**Computed binder variants against a low molecular weight phosphatase**

The target was the low molecular weight protein arginine phosphatase from Anaerolineae bacterium.

Target sequence: MTKHILIVCLGNTCRSPMATALLNEIIRRHGQAGSIEVSSAGIWAQEGHPATPLAQRVMQERGLDISAHRSHLLKPQDVAAADVVVAMEKGIAEAIAIESPDQAGKVHTLADLADEAGDVQDPIGGSLDDYRRTADLLQAMLNRAYGRILVLLGLASSA

Starting binder sequence: SRKERIEKLERDALILAYLFLSGQEHLALYYIEVAEDASGGAFNGDEAKREVQEKYKAEMEAEKERIEEAFARL

Structure prediction before any mutation:
């Protein structure tokens, strides 16, 4: 049975497409690609936009291709269908929980899952180096969060 | 061609102006990045970002005042 992770940021053109690619690589390295699907959305997304050129470039620097990504406006049905929802910011997680209160238990921030404070800052409008720093942060946080994500999905036991 | 790319960028500047006037800073910044990439750097993205953000800030302050006045009447 395939489990579903939904990653949510604001516009679904920078942070969440990069996080999706990075998480898929982590999943693949752990041999779990057949068990877990990852998708992304934005609470203020336009529908159908590619990831920003700089997001695509930073992912390409890491051997990851996100050119097929198209932005998606988050809908309540997406939250209901996911097994775990990972938000890039506390405010985004709160907005999702307010809109879908019966689903609030599956909604987490990446920072909380990684046992860190703060939000993942949006690099939009920034430089290539700003995007690189965001990608580094995402990769580090996703690696730290992965074990907890697997527990939340029922694919690993709590220690 | 280069001429066609430049003409497309001029149309894109009109779209940026529309997005700014509608208060969509994130979308304007997204489109600026796309234009800068498509032009190979000929489009001055830094200057455009600064102009959008300055106009967006002014528009948001004016909109905030209008919104606050409306809520004060409830």
């Amino acid at each position: 049975m395939t489990k579903h992770i939904l990653i949510v940021c604001l516009g679904n053109t920078c942070r969440s497409p990069m996080a999706t690619a990075l998480l898929n690589e982590i999943i693949r390295r752990h041999g779990q690609a057949g068990s877990i699907e990852v998708s992304s959305a934005g609470i203020w997304a336009q529908e159908g936009h590619p990831a920003t050129p700089l997001a695509q470039r930073v992912m390409q620097e890491r051997g990851l291709d996100i050119s097929a990504h198209r932005s998606h406006l988050l809908k309540p049905q997406d939250v209901a269908a996911a097994d775990v929802v990972v938000a890039m910011e506390k405010g985004i997680a709160e907005a999702i929980a307010i809109e879908s209160p019966d689903q609030a238990g599956k909604v987490h921030t990446l920072a909380d899952l990684a046992d860190e404070a703060g939000d993942v800052q949006d690099p939009i409008g920034g430089s290539l180096d700003d995007y690189r720093r965001t990608a580094d942060l995402l990769q580090a946080m996703l690696n730290r969060a992965y074990g907890r994500i697997l527990v939340l999905l029922g694919l690993a036991s709590s220690a | 061609s280069r001429k066609e790319r430049i003409e497309k960028l001029e149309r894109d500047a009109l779209i940026l102006a529309y997005l700014f006037l509608s208060g969509q800073e994130h979308l304007a910044l997204y489109y600026i990045e796309v234009a800068e990439d498509a032009s190979g750097g000929a489009f001055n993205g830094d200057e455009a970002k600064r102009e959008v953000q300055e106009k967006y800030k002014a528009e948001m302050e004016a909109e905030k005042e209008r919104i606050e006045e409306a809520f004060a009447r409830l």

Structures and outcomes alike were computed, not measured: each change in binding reflects how a structure prediction model rated the interface of that mutant.

1. The first mutant carried the substitution L29H, in the first helix of the binder, and was compared with the starting design as the parent. It was predicted to bind worse. Neither protein was placed on the target with any confidence, so no contact could be assigned to Leu29 or to His29. The exchange replaced a nonpolar side chain with a polar one that can carry charge, which may have suited this position less well, but the models offered no contacts to support that inference. The parent was kept.

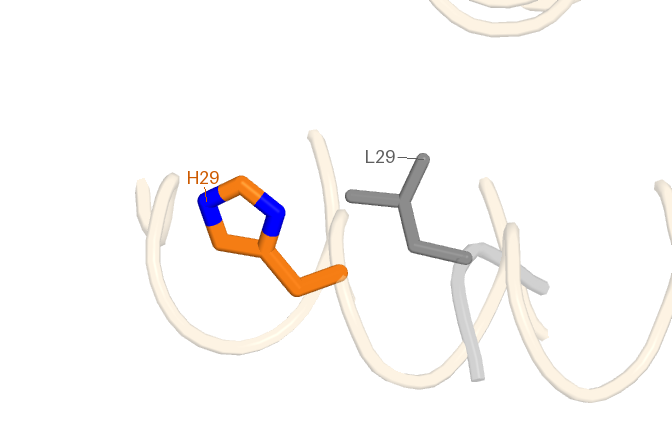
Close-up of L29H, with the old side chain in gray and the new one in orange; the target is blue in these views, but none of its residues is close enough to be drawn. Each close-up shows one of several predicted models, with close polar atoms joined by dashes; some don't hold up in repeat predictions, and the text doesn't count them.

2. The second mutant combined L29S, Y30S and E33K, all on the first helix of the binder. The set was predicted to impair binding relative to the same parent. Two large side chains became small and polar, and an acidic one became basic. Loss of side-chain bulk and reversal of charge are both plausible causes, but without a dependable placement for either protein the contacts could not explain the result. Nor could the loss be assigned to any one of the three substitutions. The parent was unchanged.

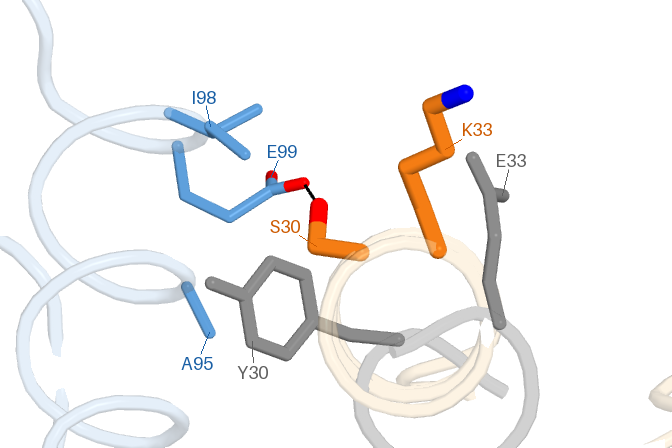
Close-up of Y30S and E33K, with the target residues Ala95, Ile98 and Glu99.

3. L29F, Y30N and E33K were combined in the next mutant, which scored below the parent. Here position 29 of the binder stayed nonpolar but gained an aromatic ring, position 30 lost its ring for a short amide, and position 33 again changed from acidic to basic. The complex remained too uncertain for contacts to be read before or after the change. The three effects could not be separated, and the starting design remained the parent.

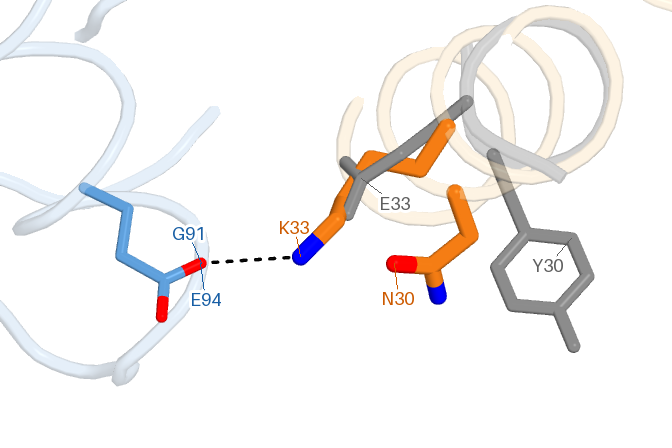
Close-up of E33K and Y30N, with the target residues Gly91 and Glu94.

4. The substitution M60K, in the second helix of the binder, was predicted to be strongly advantageous, and this mutant became the new parent. It was also the first to be placed on the target with confidence. Lys60 itself made no lasting contact with the target, so the contacts do not explain the gain. Lysine is charged and more at ease in water than methionine, and an indirect effect on the binder is therefore a reasonable inference, though an unproven one.

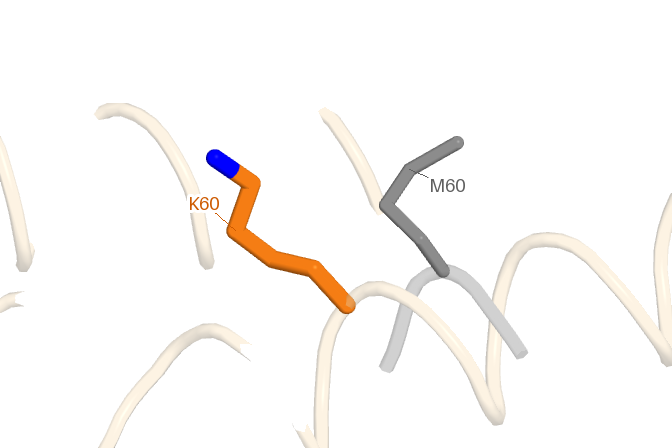
Close-up of M60K; no target residue is close enough to be drawn.

5. F20Y, in the first helix of the binder, was predicted to be tolerated, with a score about level with that of the parent. In the parent, Phe20 lay against Trp44 of the target, and Tyr20 did the same in the mutant. The added hydroxyl made no new contact with the target. Because both side chains are aromatic and similar in size, the preserved contact probably accounts for the neutral outcome. The substitution was not carried forward.

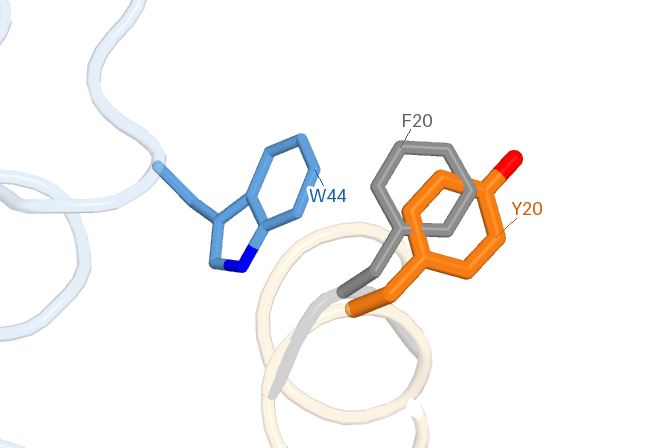
Close-up of F20Y, with the target residue Trp44.

6. The next mutant combined L19F, F20V and L27N, all in the first helix of the binder. It was a far poorer predicted binder than the parent, and its placement on the target was no longer reliable. In the parent, Leu19 had rested against Gly91 and Ile92 of the target, Phe20 against Trp44, and Leu27 against Gln46. The substitutions altered side-chain size at all three positions and introduced a polar amide at one, so a poorer fit is likely. Which change was responsible could not be told from this mutant, and the parent was retained.

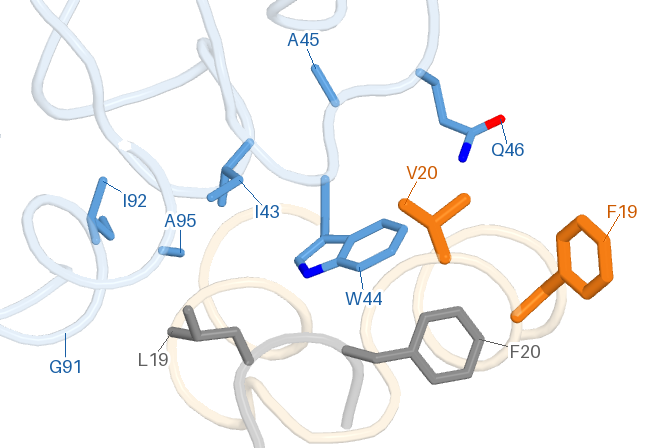
Close-up of L19F and F20V, with the target residues Ile43, Trp44, Ala45, Gln46, Gly91, Ile92 and Ala95.

7. L27N was then tested alone, and by itself it was predicted to be severely damaging. The confident placement was lost again, and with it the contact between Leu27 of the binder and Gln46 of the target. Asparagine is shorter than leucine and may have reached Gln46 less well. This substitution was thus sufficient for a large predicted loss, which leaves the contributions of L19F and F20V in the preceding mutant unknown. The parent did not change.

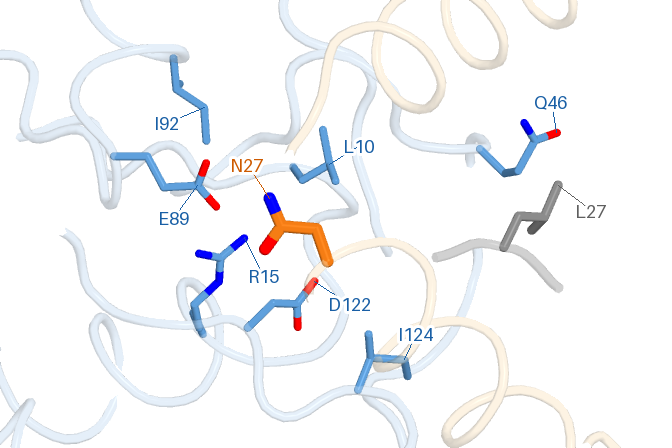
Close-up of L27N, with the target residues Leu10, Arg15, Gln46, Glu89, Ile92, Asp122 and Ile124.

8. K49L, at the start of the second helix of the binder, scored far below the parent. Lys49 had lain against Gly125 in a loop of the target; with Leu49 no dependable complex was predicted. The substitution removed a positive charge and left a nonpolar side chain in its place, which may suit this position poorly. A single contact with a glycine nevertheless seems a small basis for so large a loss, and the contacts explain it only in part. The parent was retained.

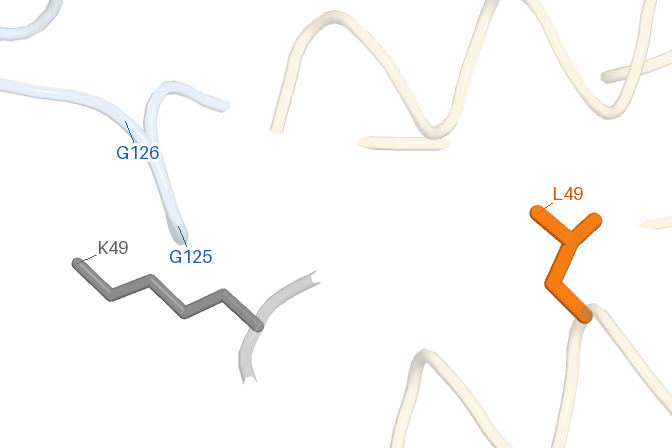
Close-up of K49L, with the target residues Gly125 and Gly126.

9. Y30Q, in the first helix of the binder, was predicted to impair binding severely. In the parent, Tyr30 touched Thr13, His49 and Thr52 of the target, and its side chain formed a hydrogen bond to the backbone of Pro50. No reliable placement remained for the mutant. Glutamine is polar and can form hydrogen bonds, but it has no aromatic ring, and the loss of that broad surface is the likeliest reason for the result. The parent stood.

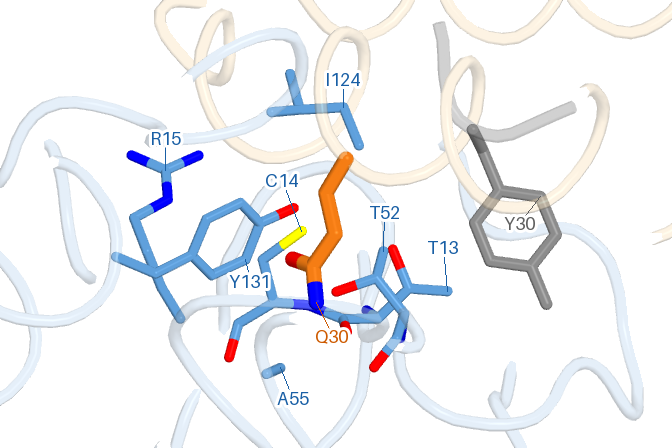
Close-up of Y30Q, with the target residues Thr13, Cys14, Arg15, Thr52, Ala55, Ile124 and Tyr131.

10. At the same position, Y30D was also predicted to bind far worse than the parent. The contacts of Tyr30 with Thr13, His49 and Thr52 of the target, and its hydrogen bond to the backbone of Pro50, could no longer be modelled with confidence. Aspartate is short, negatively charged and not aromatic, so it could hardly replace the surface of the tyrosine ring. The substitution was not adopted.

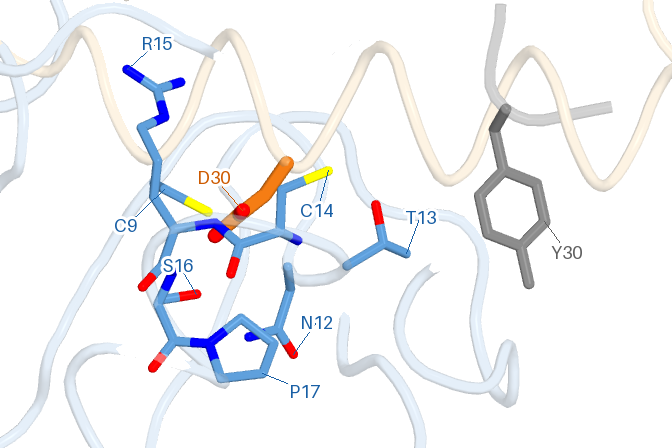
Close-up of Y30D, with the target residues Cys9, Asn12, Thr13, Cys14, Arg15, Ser16 and Pro17.

11. H26I, L27H and Y30W were introduced together, and the mutant was a far poorer predicted binder than the parent. His26 of the binder had touched Gly11 and Ile124 of the target and formed hydrogen bonds with Thr13 and Asp122; Ile26 met Leu10 and Ile124 but formed none. His27 kept the contact with Gln46 and added a hydrogen bond to the backbone of Trp44. Trp30 kept the neighbors of Tyr30 and also touched Pro50, but lost the hydrogen bond to its backbone. Leu19 lost its contact with Ile92. The lost polar contacts may have outweighed the new ones, though no single substitution can be blamed. The parent was kept.

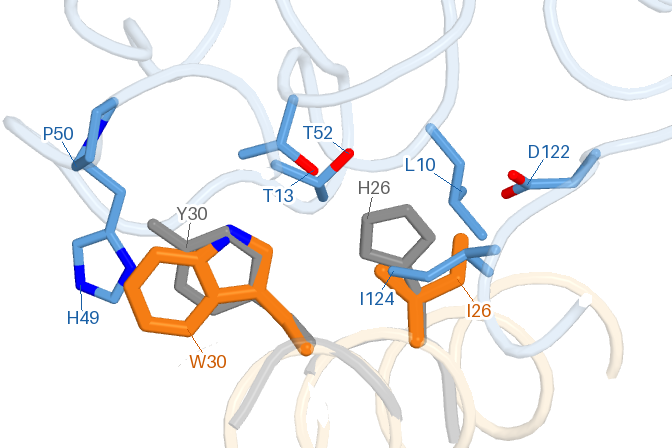
Close-up of Y30W and H26I, with the target residues Leu10, Thr13, His49, Pro50, Thr52, Asp122 and Ile124.

12. Q53R, in the second helix of the binder, made little difference to the predicted score. Gln53 had only grazed Ile124 and Gly125 of the target, and Arg53 grazed the same residues and Gly126. Elsewhere, Lys49 of the binder gained a hydrogen bond to the backbone of Gly125, while Leu29 lost its contact with that glycine. The added charge found no acidic partner on the target, which is consistent with a neutral result. The parent remained in place.

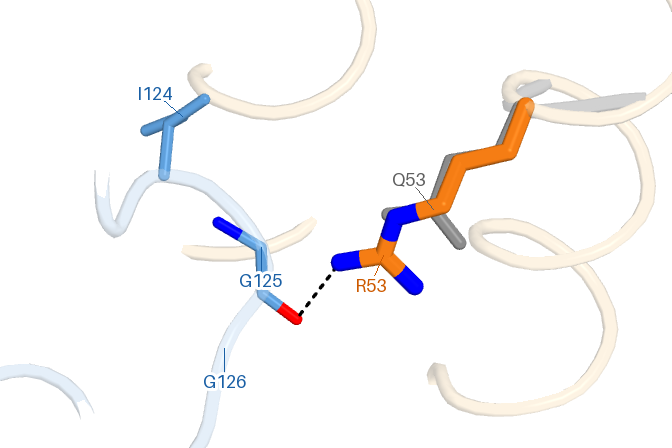
Close-up of Q53R, with the target residues Ile124, Gly125 and Gly126.

13. Y31Q, in the first helix of the binder, was predicted to improve binding, and the mutant became the new parent. Tyr31 had touched His49 of the target, whereas Gln31 made no lasting contact. The gains appeared elsewhere on the same helix: Arg11 formed a salt bridge with Glu94 of the target, and Ile15 came to rest against that residue. These new contacts may have outweighed the lost one, but how a change at position 31 brought them about is not evident from the models.

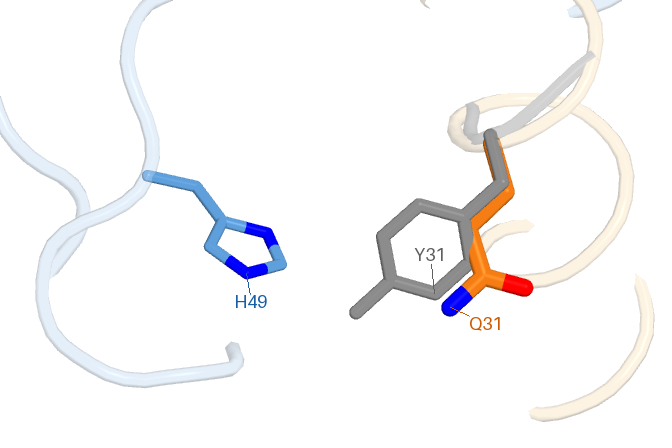
Close-up of Y31Q, with the target residue His49.

14. Y30H returned to the tyrosine in the first helix of the binder and was predicted to bind worse than the new parent. His30 still touched Thr13, His49 and Thr52 of the target, but the hydrogen bond from the side chain of Tyr30 to the backbone of Pro50 was absent. Histidine is aromatic but smaller than tyrosine, and the missing hydrogen bond is the clearest difference between the two models. It is therefore the probable reason for the loss. The parent was unchanged.

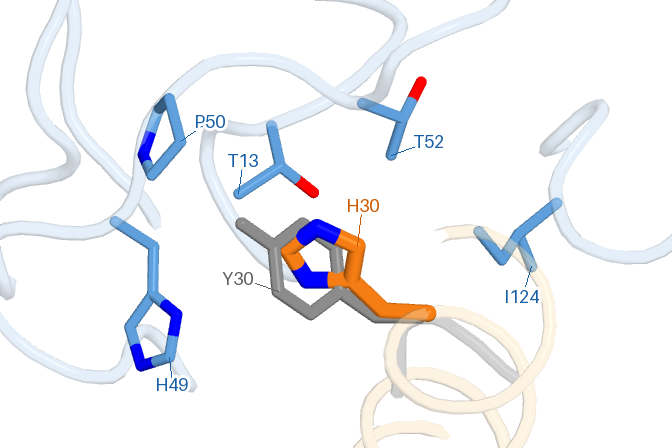
Close-up of Y30H, with the target residues Thr13, His49, Pro50, Thr52 and Ile124.

15. H26K, E33Q and K49H together gave a mutant that scored below the parent. Lys26 of the binder formed a salt bridge with Asp122 of the target but lay near the like-charged Arg15, and the hydrogen bond of His26 with Thr13 was gone. Gln33 kept hydrogen bonds with Tyr131 and the backbone of Leu54, but lost the one that Glu33 had made with Thr52. His49 met Gly125 more weakly than Lys49 had. Elsewhere, the salt bridge between Arg11 and Glu94 disappeared, and Leu19 moved from Ile92 to Leu10 and Ile43. Weakened polar contacts may explain the loss, but the three substitutions cannot be ranked. The parent stood.

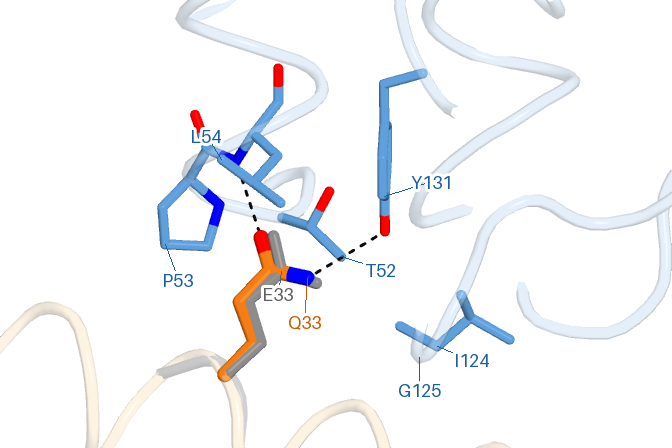
Close-up of E33Q, with the target residues Thr52, Pro53, Leu54, Ile124, Gly125 and Tyr131.

16. F20K, in the first helix of the binder, was predicted to be tolerated, with a score close to that of the parent. Phe20 had lain against Trp44 of the target, and Lys20 kept that contact despite its charge and the loss of the ring. Lysine has a long, largely hydrocarbon side chain, which probably allowed it to cover the tryptophan in place of phenylalanine. The substitution was not carried forward from this mutant.

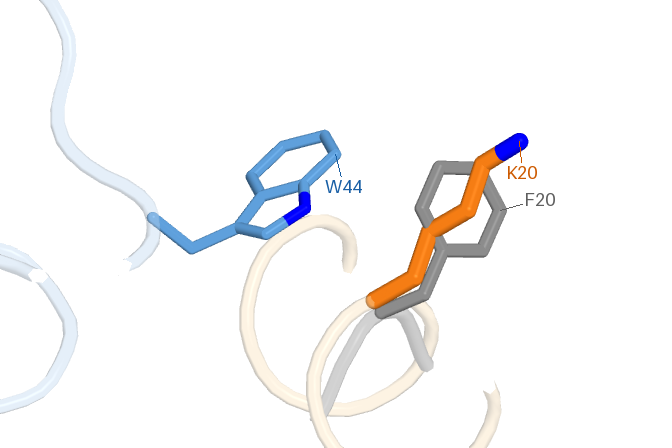
Close-up of F20K, with the target residue Trp44.

17. E10K, F20K and L27E were combined on the first helix of the binder, and the mutant was predicted to bind better than the parent, which it replaced. Lys10, like Glu10 before it, made no lasting contact with the target. Lys20 again lay against Trp44. Glu27 kept the contact of Leu27 with Gln46 and added a hydrogen bond with His49, a plausible source of the gain. Since F20K alone had been neutral against the same parent, the improvement probably came from E10K, L27E or the combination; these possibilities were not separated.

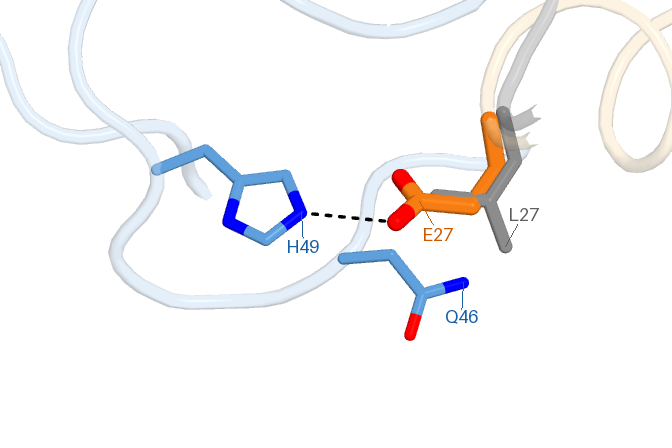
Close-up of L27E, with the target residues Gln46 and His49.

This last mutant was the best design overall and was predicted to bind far better than the starting design. It carried E10K, F20K, L27E, Y31Q and M60K.

Final binder sequence: SRKERIEKLKRDALILAYLKLSGQEHEALYQIEVAEDASGGAFNGDEAKREVQEKYKAEKEAEKERIEEAFARL

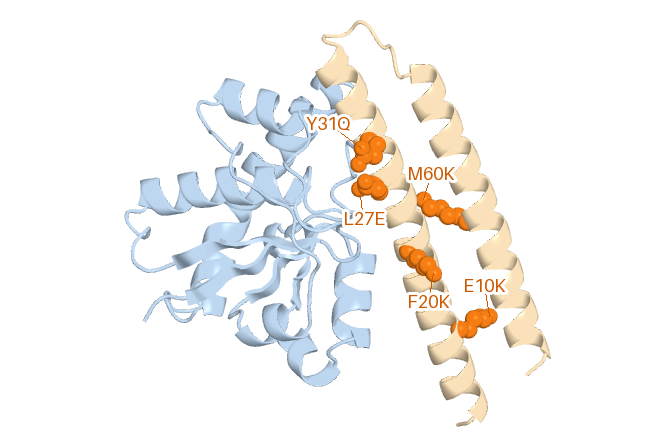
The whole final complex, with the target in pale blue, the binder in pale orange and the side chains that differ from the starting design as orange spheres.

The predictions favor a binder that meets this target mainly through its first helix. Position 30 gave the most consistent evidence: tyrosine was preferred, as an aromatic surface against Thr13, His49 and Thr52 of the target and as a hydrogen-bonding partner for the backbone of Pro50. Glutamine and aspartate there were predicted to be severely damaging, and histidine plainly so; tryptophan was tried only in combination.

Position 27 favors a side chain long enough to reach Gln46. Asparagine should be avoided, while glutamate, which can also bond with His49, appeared in the best design, although its own effect was not isolated. Position 20 needs to cover Trp44, and phenylalanine, tyrosine and lysine served about equally well.

At position 49 the predictions favor lysine near Gly125 and speak against leucine. Histidine at position 26 and glutamate at position 33 are best kept for their hydrogen bonds, a more tentative lesson because both were changed only alongside other residues. Leucine at position 29, which met Ile124 and Gly125 in the final model, is also worth keeping, since histidine there was predicted to be worse even alone. Toward the start of the helix, a basic residue at position 11 can pair with Glu94, with nonpolar side chains at positions 15, 16 and 19 lying against Glu94, Ala95, Ile98 and Ile92.

Finally, not every useful substitution touched the target. M60K and Y31Q were both predicted to be advantageous without a lasting contact of their own, so positions beyond the direct interface also deserve testing.